The starting design is a 76-residue helical minibinder that lays its second helix across a rhodanese-like domain-containing protein from a Pseudobdellovibrionaceae bacterium. All structures and outcomes here are computed rather than measured, so real binding may differ.

Target sequence: MTSDFSLREIGGFQFENLIRNRIPFLLFNLGADTKGLFPSYHQGHLERQTIQGSQDEAVIKIREAAAPAEQAIVLLSQDGRSCELVATQLEEAGYTNVYWVKGGMNSLRQEITGG

Starting binder: EEEEEEEENLSEEWLRKLKDWLILVLRILGPKIARYAAKAEEDEEEEEEEEEEAEEAIRIYMRILYQLRYVMFLLD

Predicted starting complex, target first:
């Protein structure tokens, strides 16, 4: 009930600064096009932390990556909508530290590149 | 004089974004630091790279915590 938060939903400012400050986290990409989002140095950090997959593959692939239960996981889709369902599935599977990008890549790309 | 109040409101909005980011970083790094502390208590040393990552995480975490305290003071 407390939530305005939004702490599970993160905006472009938060996401951009995670990458620019090289904070380690795991990105699960639900089909969004992340190409060219950051300069090469930061883009590499993003890409090395990214697992690609569909909604049905998220729990399986994150388990196969041997992510611990408390691993910070950020979900990204093209428009942000499907991420809540995947987050619920991950929480049911025991992952306690799951976030998603509000508005997905559409919003994120506008905030970072100006459109 | 009244224009200053408007700029202070924009600064508050920015401070809230910064606060949210600082809290997020603490939530991301906290479990990593806890895992490292648990290994140290067990006298278990794994890899030198893992120790260096944990020490870096601790440095960042402490800095973020200090910044968060200040940002929360400004928002009070």
């Amino acid at each position: 009930m407390t939530s305005d938060f939004s702490l599970r939903e993160i905006g472009g400012f938060q996401f951009e600064n995670l990458i620019r400050n090289r904070i380690p986290f795991l990105l699960f990409n639900l089909g969004a096009d992340t190409k060219g989002l950051f300069p090469s140095y930061h883009q590499g950090h993003l890409e090395r932390q990214t697992i690609q997959g569909s909604q049905d593959e998220a729990v399986i692939k994150i388990r196969e990556a041997a992510a611990p239960a408390e691993q910070a996981i950020v979900l990204l889709s093209q428009d942000g909508r499907s991420c809540e369902l995947v987050a619920t599935q991950l929480e049911e599977a025991g992952y306690t530290n799951v976030y998603w990008v509000k508005g997905g890549m559409n919003s994120l790309r506008q905030e970072i590149t100006g459109g | 004089e009244e224009e200053e109040e408007e700029e202070e409101n924009l600064s508050e909005e920015w401070l809230r974004k910064l606060k949210d980011w600082l809290i997020l970083v603490l939530r991301i790094l906290g479990p990593k630091i806890a895992r490292y502390a648990a290994k140290a208590e067990e006298d278990e040393e794994e890899e030198e790279e893992e120790e260096e990552e944990a020490e870096e995480a601790i440095r960042i975490y402490m800095r973020i915590l200090y910044q968060l305290r200040y940002v929360m003071f400004l928002l009070d």

The binder's L24 and I28 sit on a hydrophobic patch formed by the target's I10, L18, I23, A72 and Y99. On one side, the binder's W21 rests against the target's Q14, N17 and N21. On the other, the binder's R35 forms a salt bridge with the target's E70.

The first candidate carries L18F, I23M, L24E and I28V. The binder's L18 only grazes the target's F13 and its I23 has no lasting contact, while L24 and I28 cover the hydrophobic patch. The result is a large predicted loss, with no reliable pose. A carboxylate on that patch and a shorter neighbor are plausible causes, though the mutations cannot be separated.

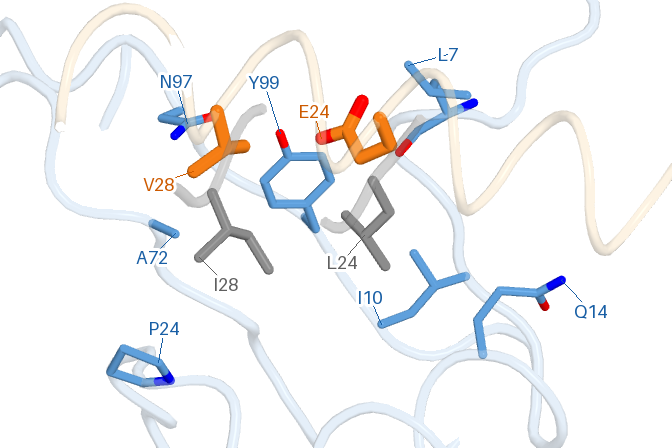
I28V and L24E, overlaid on the earlier pose near the target's I10, A72 and Y99, with old side chains gray, new ones orange and target residues blue. Throughout, dashed lines are the polar contacts of just the one model drawn; the text goes by what most predictions agree on, which may be fewer bonds.

Next come R27K and I28Q. R27 hydrogen bonds to the target's Y99 and, through its backbone, to N97, while I28 touches the target's L18, I23 and A72. The pair is computed to be strongly unfavorable, and the binder finds no settled position. Glutamine may be too polar for this spot, and lysine may not reproduce arginine's contacts.

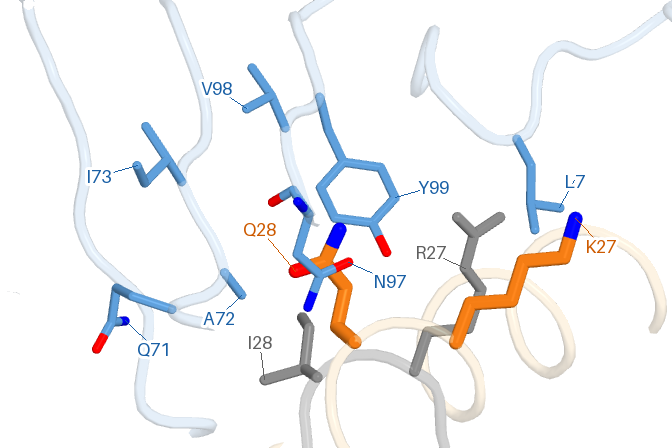
I28Q and R27K, overlaid on the earlier pose near the target's A72, N97 and Y99.

Another candidate combines K17I, I23A, L24R and R35H. On the target, K17 touches F13, L24 touches I10, L18 and Y99, and R35 reaches P68 and E70. The binder's I23 makes no regular contact. This is a large predicted loss, leaving no dependable pose. Charge on the hydrophobic patch is again a suspect, as is removing the arginine that pairs with E70.

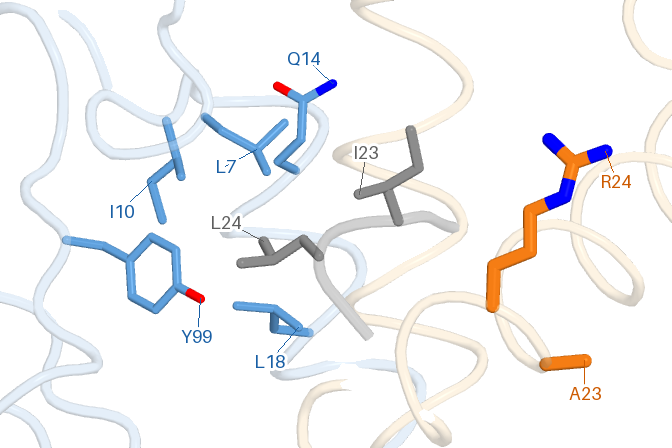
L24R and I23A, overlaid on the earlier pose near the target's I10, L18 and Y99.

D20K and I28T change an aspartate that brushes the target's Q14 and the isoleucine on the patch. Together they are computed to be unfavorable. K20 hydrogen bonds to the backbone of the target's S6 and E9 and touches L7 and Q14. T28 keeps the target's I23 and A72 but misses L18, which W21 now touches while losing its hydrogen bond to Q14. The new contacts at the edge apparently do not make up for these losses.

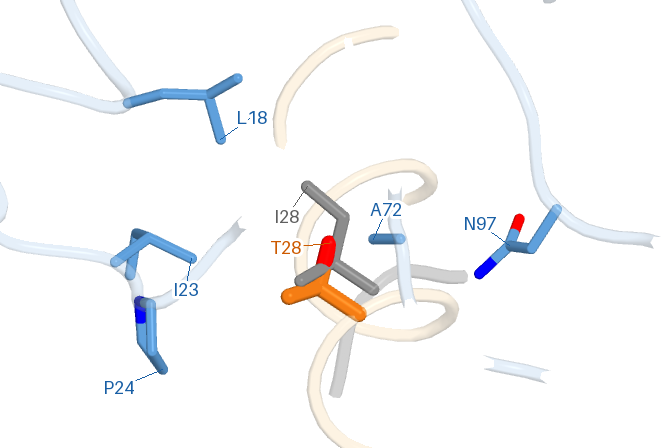
I28T beside the target's L18, I23 and A72.

R27S and L29M replace the arginine lying against the target's Y99 and a leucine resting on its P24. A predicted loss follows. S27 still hydrogen bonds to Y99 but no longer packs against it, and M29 adds the target's I23. The binder's I28 trades I23 for Y99 and takes over the backbone bond to N97, while R35 leaves P68. Serine's small surface may be the cost, though several contacts shift at once.

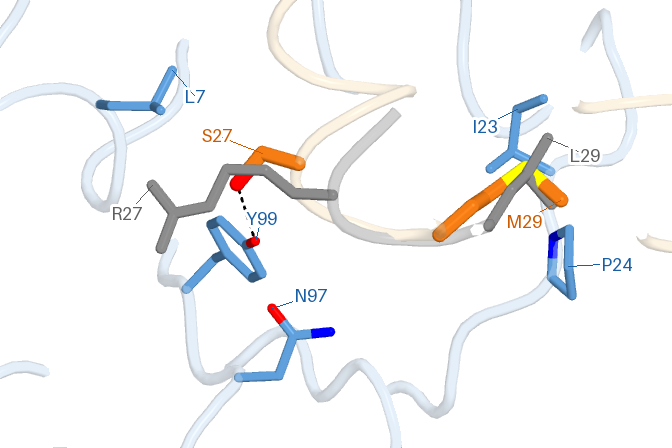
R27S and L29M with the target's I23, P24, N97 and Y99.

R27W and I28M revisit the arginine on the target's Y99 and the isoleucine over its L18, I23 and A72. The combination is computed to be favorable. M28 contacts the target's L18, F25, A72 and Y99, with a backbone hydrogen bond to N97, whereas W27 only skims the surface. Elsewhere, W21 gains the target's L18 as L24 loses it, and the binder's I60 reaches P24. Methionine's flexible, nonpolar chain plausibly fits the patch better, although it is not tested alone. Both mutations carry forward into the best design so far.

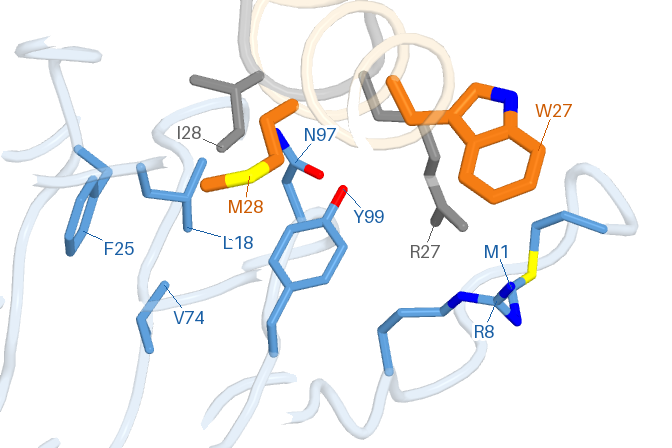
I28M and R27W among the target's L18, F25, N97 and Y99.

On that background, a candidate tries W21R, L24Y, K32Q and R35Q. W21 spans the target's surface from Q14 to I23, L24 touches I10, Q14 and Y99, K32 hydrogen bonds to Q71, and R35 pairs with E70. The predicted loss is large, and no trustworthy pose emerges. Removing an aromatic ring, enlarging a central side chain and neutralizing the salt bridge could each contribute.

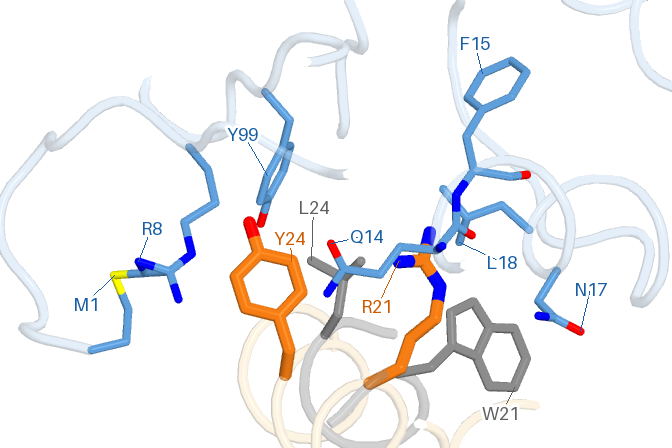
W21R and L24Y, overlaid on the earlier pose near the target's Q14, N17, L18 and Y99.

W21Y comes with E49K. The tryptophan covers the target's Q14, N17, L18, N21 and I23 and bonds to the Q14 backbone, while E49, in the third helix, has no steady partner. This gives a predicted gain. Y21 lies against the target's F13, Q14, N17 and L18 and hydrogen bonds to N21. The binder's D20 gains a backbone hydrogen bond to Q14, and L24 recovers the target's L18. A smaller ring with a hydroxyl seems suited to this partly polar surface. K49 makes no lasting contact, but a charge effect remains possible, and both mutations are kept.

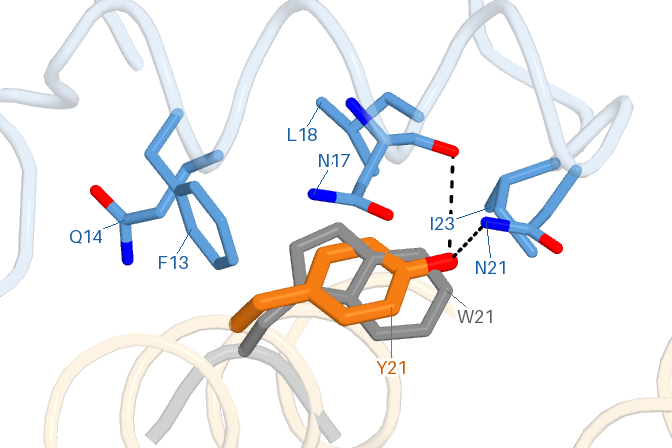
W21Y against the target's F13, Q14, N17, L18 and N21.

D20E and K32H alter the aspartate with the backbone bond to the target's Q14 and a lysine that grazes E70. These are computed to be unfavorable. E20 merely brushes Q14, and H32 stays marginal at E70. The lost hydrogen bond may matter, as may having less positive charge near the glutamate.

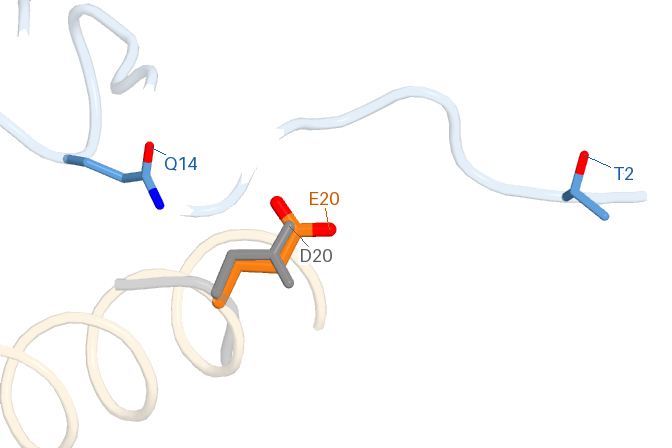
D20E near the target's T2 and Q14.

L24A and R63L are then tried together. L24 contacts the target's I10, Q14, L18 and Y99, while R63 has no consistent contact. The outcome is a large predicted loss, without a well-defined pose. Alanine probably leaves a gap in the middle of the interface, though R63L could also affect the binder's own fold.

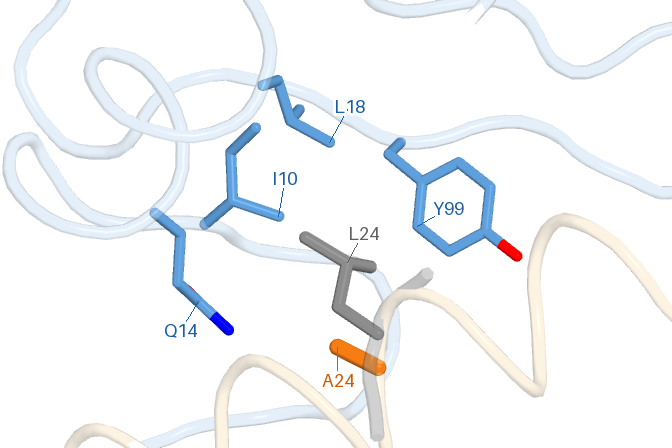
L24A, overlaid on the earlier pose near the target's I10, Q14, L18 and Y99.

With M28N and L29V, the residues replaced are the methionine on the target's L18, F25, A72 and Y99 and the leucine on its P24. The change is computed to be highly unfavorable, and the binder's placement becomes uncertain. Short, polar asparagine is unlikely to cover methionine's footprint, and both new residues form helices less readily.

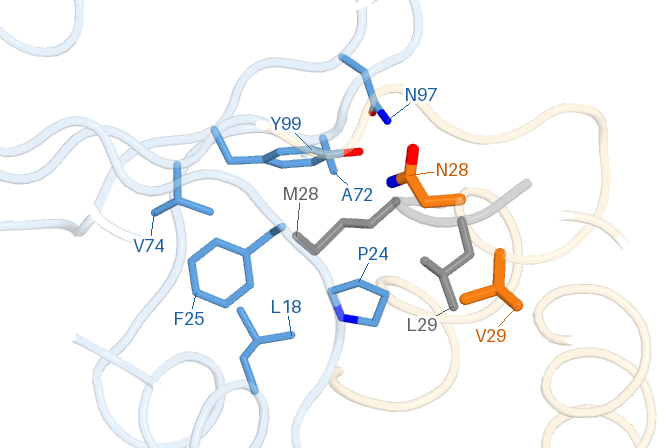
M28N and L29V, overlaid on the earlier pose near the target's L18, P24, F25 and Y99.

L24V and L29K change the leucines on the target's I10, Q14, L18 and Y99 and on its P24, respectively. A large predicted loss results, with no convincing pose. Valine is hydrophobic but may lack leucine's reach, and lysine brings charge to a nonpolar contact.

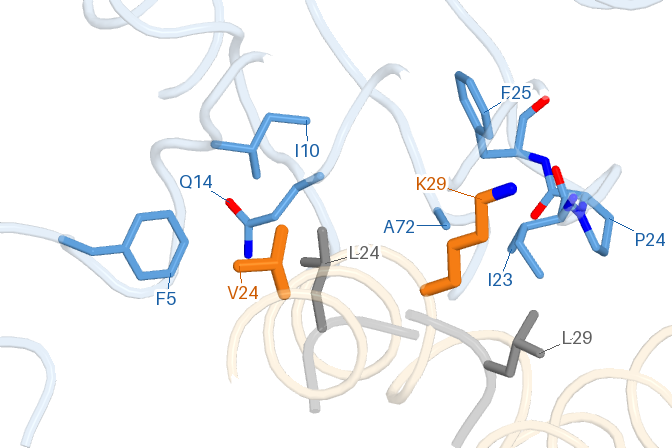
L24V and L29K, overlaid on the earlier pose near the target's I10, Q14, I23 and P24.

The next candidate has W27R, R35K, E56Y and R69A. By now W27 rests on the target's L7 and R35 still pairs with E70, while E56 and R69 have no stable contacts. The set is computed to be favorable. R27 keeps L7, and K35 keeps the salt bridge. Y56 lies on the target's P24 and hydrogen bonds to the R22 backbone, and the binder's I60 gains the target's I23. A69 has no steady contact. The third helix's wider hold on this target loop is a likely explanation, though no mutation is isolated. All four join the best design so far.

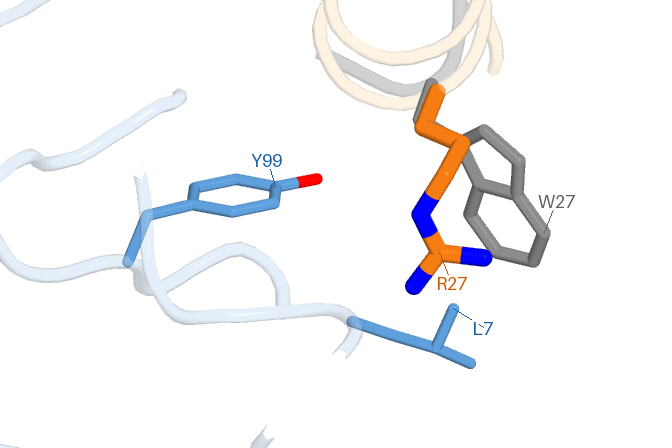
W27R with the target's L7 and Y99.

E45P and E46I fall in a binder loop, where neither glutamate makes lasting contact with the target. The predicted loss is large, and no reliable pose remains. The contacts do not explain this, though the loop might help position the helices.

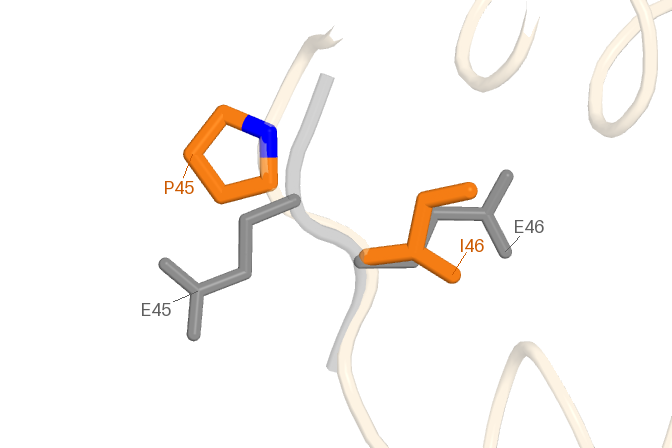
E45P and E46I, overlaid on the earlier pose, with no target residue close enough to draw.

R27V, P31F, Y56W and I60R replace residues touching the target's L7, E70, R22 and P24, and I23, in that order. This is computed to be very unfavorable, with the pose left unresolved. Any of them could be responsible, since I60R puts charge on a nonpolar contact, P31F and Y56W add bulk, and R27V shortens a side chain.

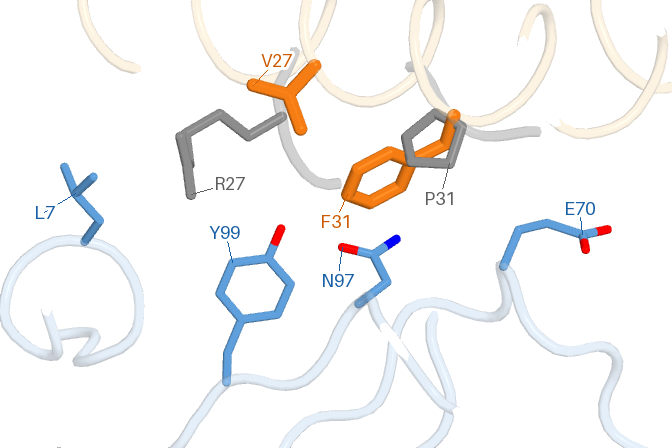
P31F and R27V, overlaid on the earlier pose near the target's L7, E70 and Y99.

N9A and E47S involve the binder's first helix and a loop, neither position having a regular target contact. The prediction is essentially unchanged, and the mutations are not kept. The new residues also stay clear of the target. R27 loses its contact with the target's L7, which suggests that contact is dispensable.

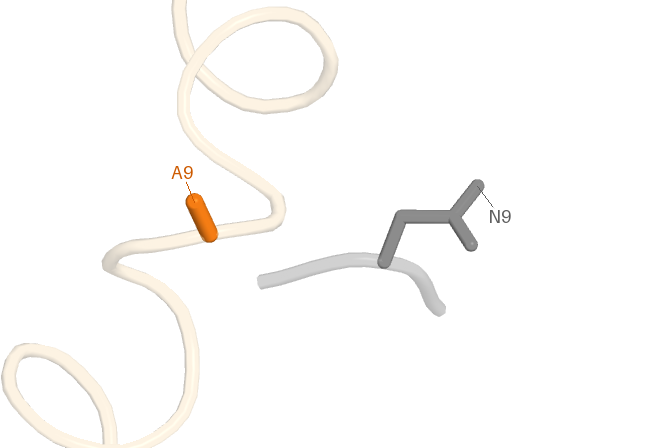
N9A, with the old binder overlaid on the new pose and no target residue close enough to draw.

L18F and Y21R change the binder leucine that grazes the target's F13 and the tyrosine that covers F13, Q14, N17 and L18 and hydrogen bonds to N17 and N21. They bring a large predicted loss. R21 retains only F13 and Q14, and F18 makes no steady contact. The binder's K17 also loses F13 and M28 loses F25, although L29 gains the target's I23. Arginine probably cannot supply the ring's flat surface and well-placed hydroxyl.

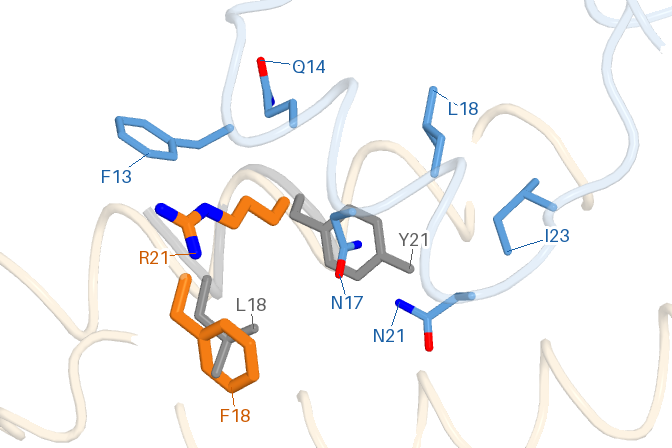
Y21R and L18F near the target's F13, Q14, N17 and N21.

The best design overall carries W21Y, I28M, R35K, E49K, E56Y and R69A, with position 27 back at arginine. It is a large predicted gain over the start, and its interface is modelled with confidence.

Final binder: EEEEEEEENLSEEWLRKLKDYLILVLRMLGPKIAKYAAKAEEDEEEEEKEEEEAEYAIRIYMRILYQLAYVMFLLD

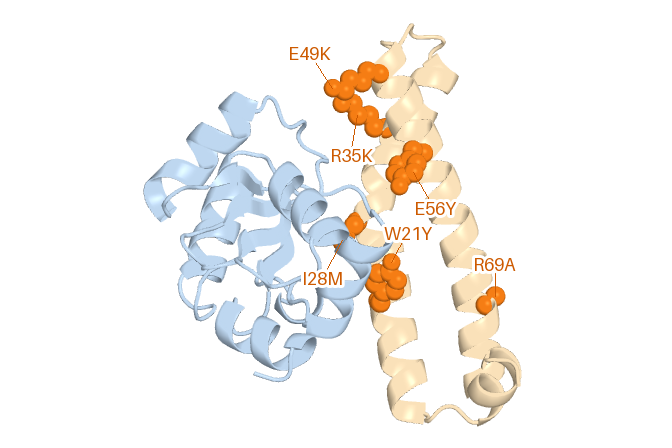
The final complex, with the target pale blue, the binder pale orange and side chains that differ from the start as orange spheres.

For this target, the predictions favor a helix with a nonpolar center: leucine at binder position 24 on the target's I10, L18 and Y99, and methionine at 28 reaching F25 and A72. Tyrosine at 21 suits the mixed surface from the target's F13 to N21, helped by the backbone bond from the binder's D20 to Q14. The binder's V25, L29, Y56 and I60 cover the target's R22 to P24 loop, with the tyrosine adding a hydrogen bond. At the edges, the binder's W14 and K17 meet the target's F13, arginine or lysine at 35 pairs with E70, and position 27 accepts arginine or tryptophan.

The predictions argue against charged, smaller or bulkier replacements at binder position 24, polar or shorter residues at 28, arginine at 21, and the proline and isoleucine pair at 45 and 46. Every candidate changes several residues, so these preferences are inferred from patterns, with the most consistent evidence at 24 and 28.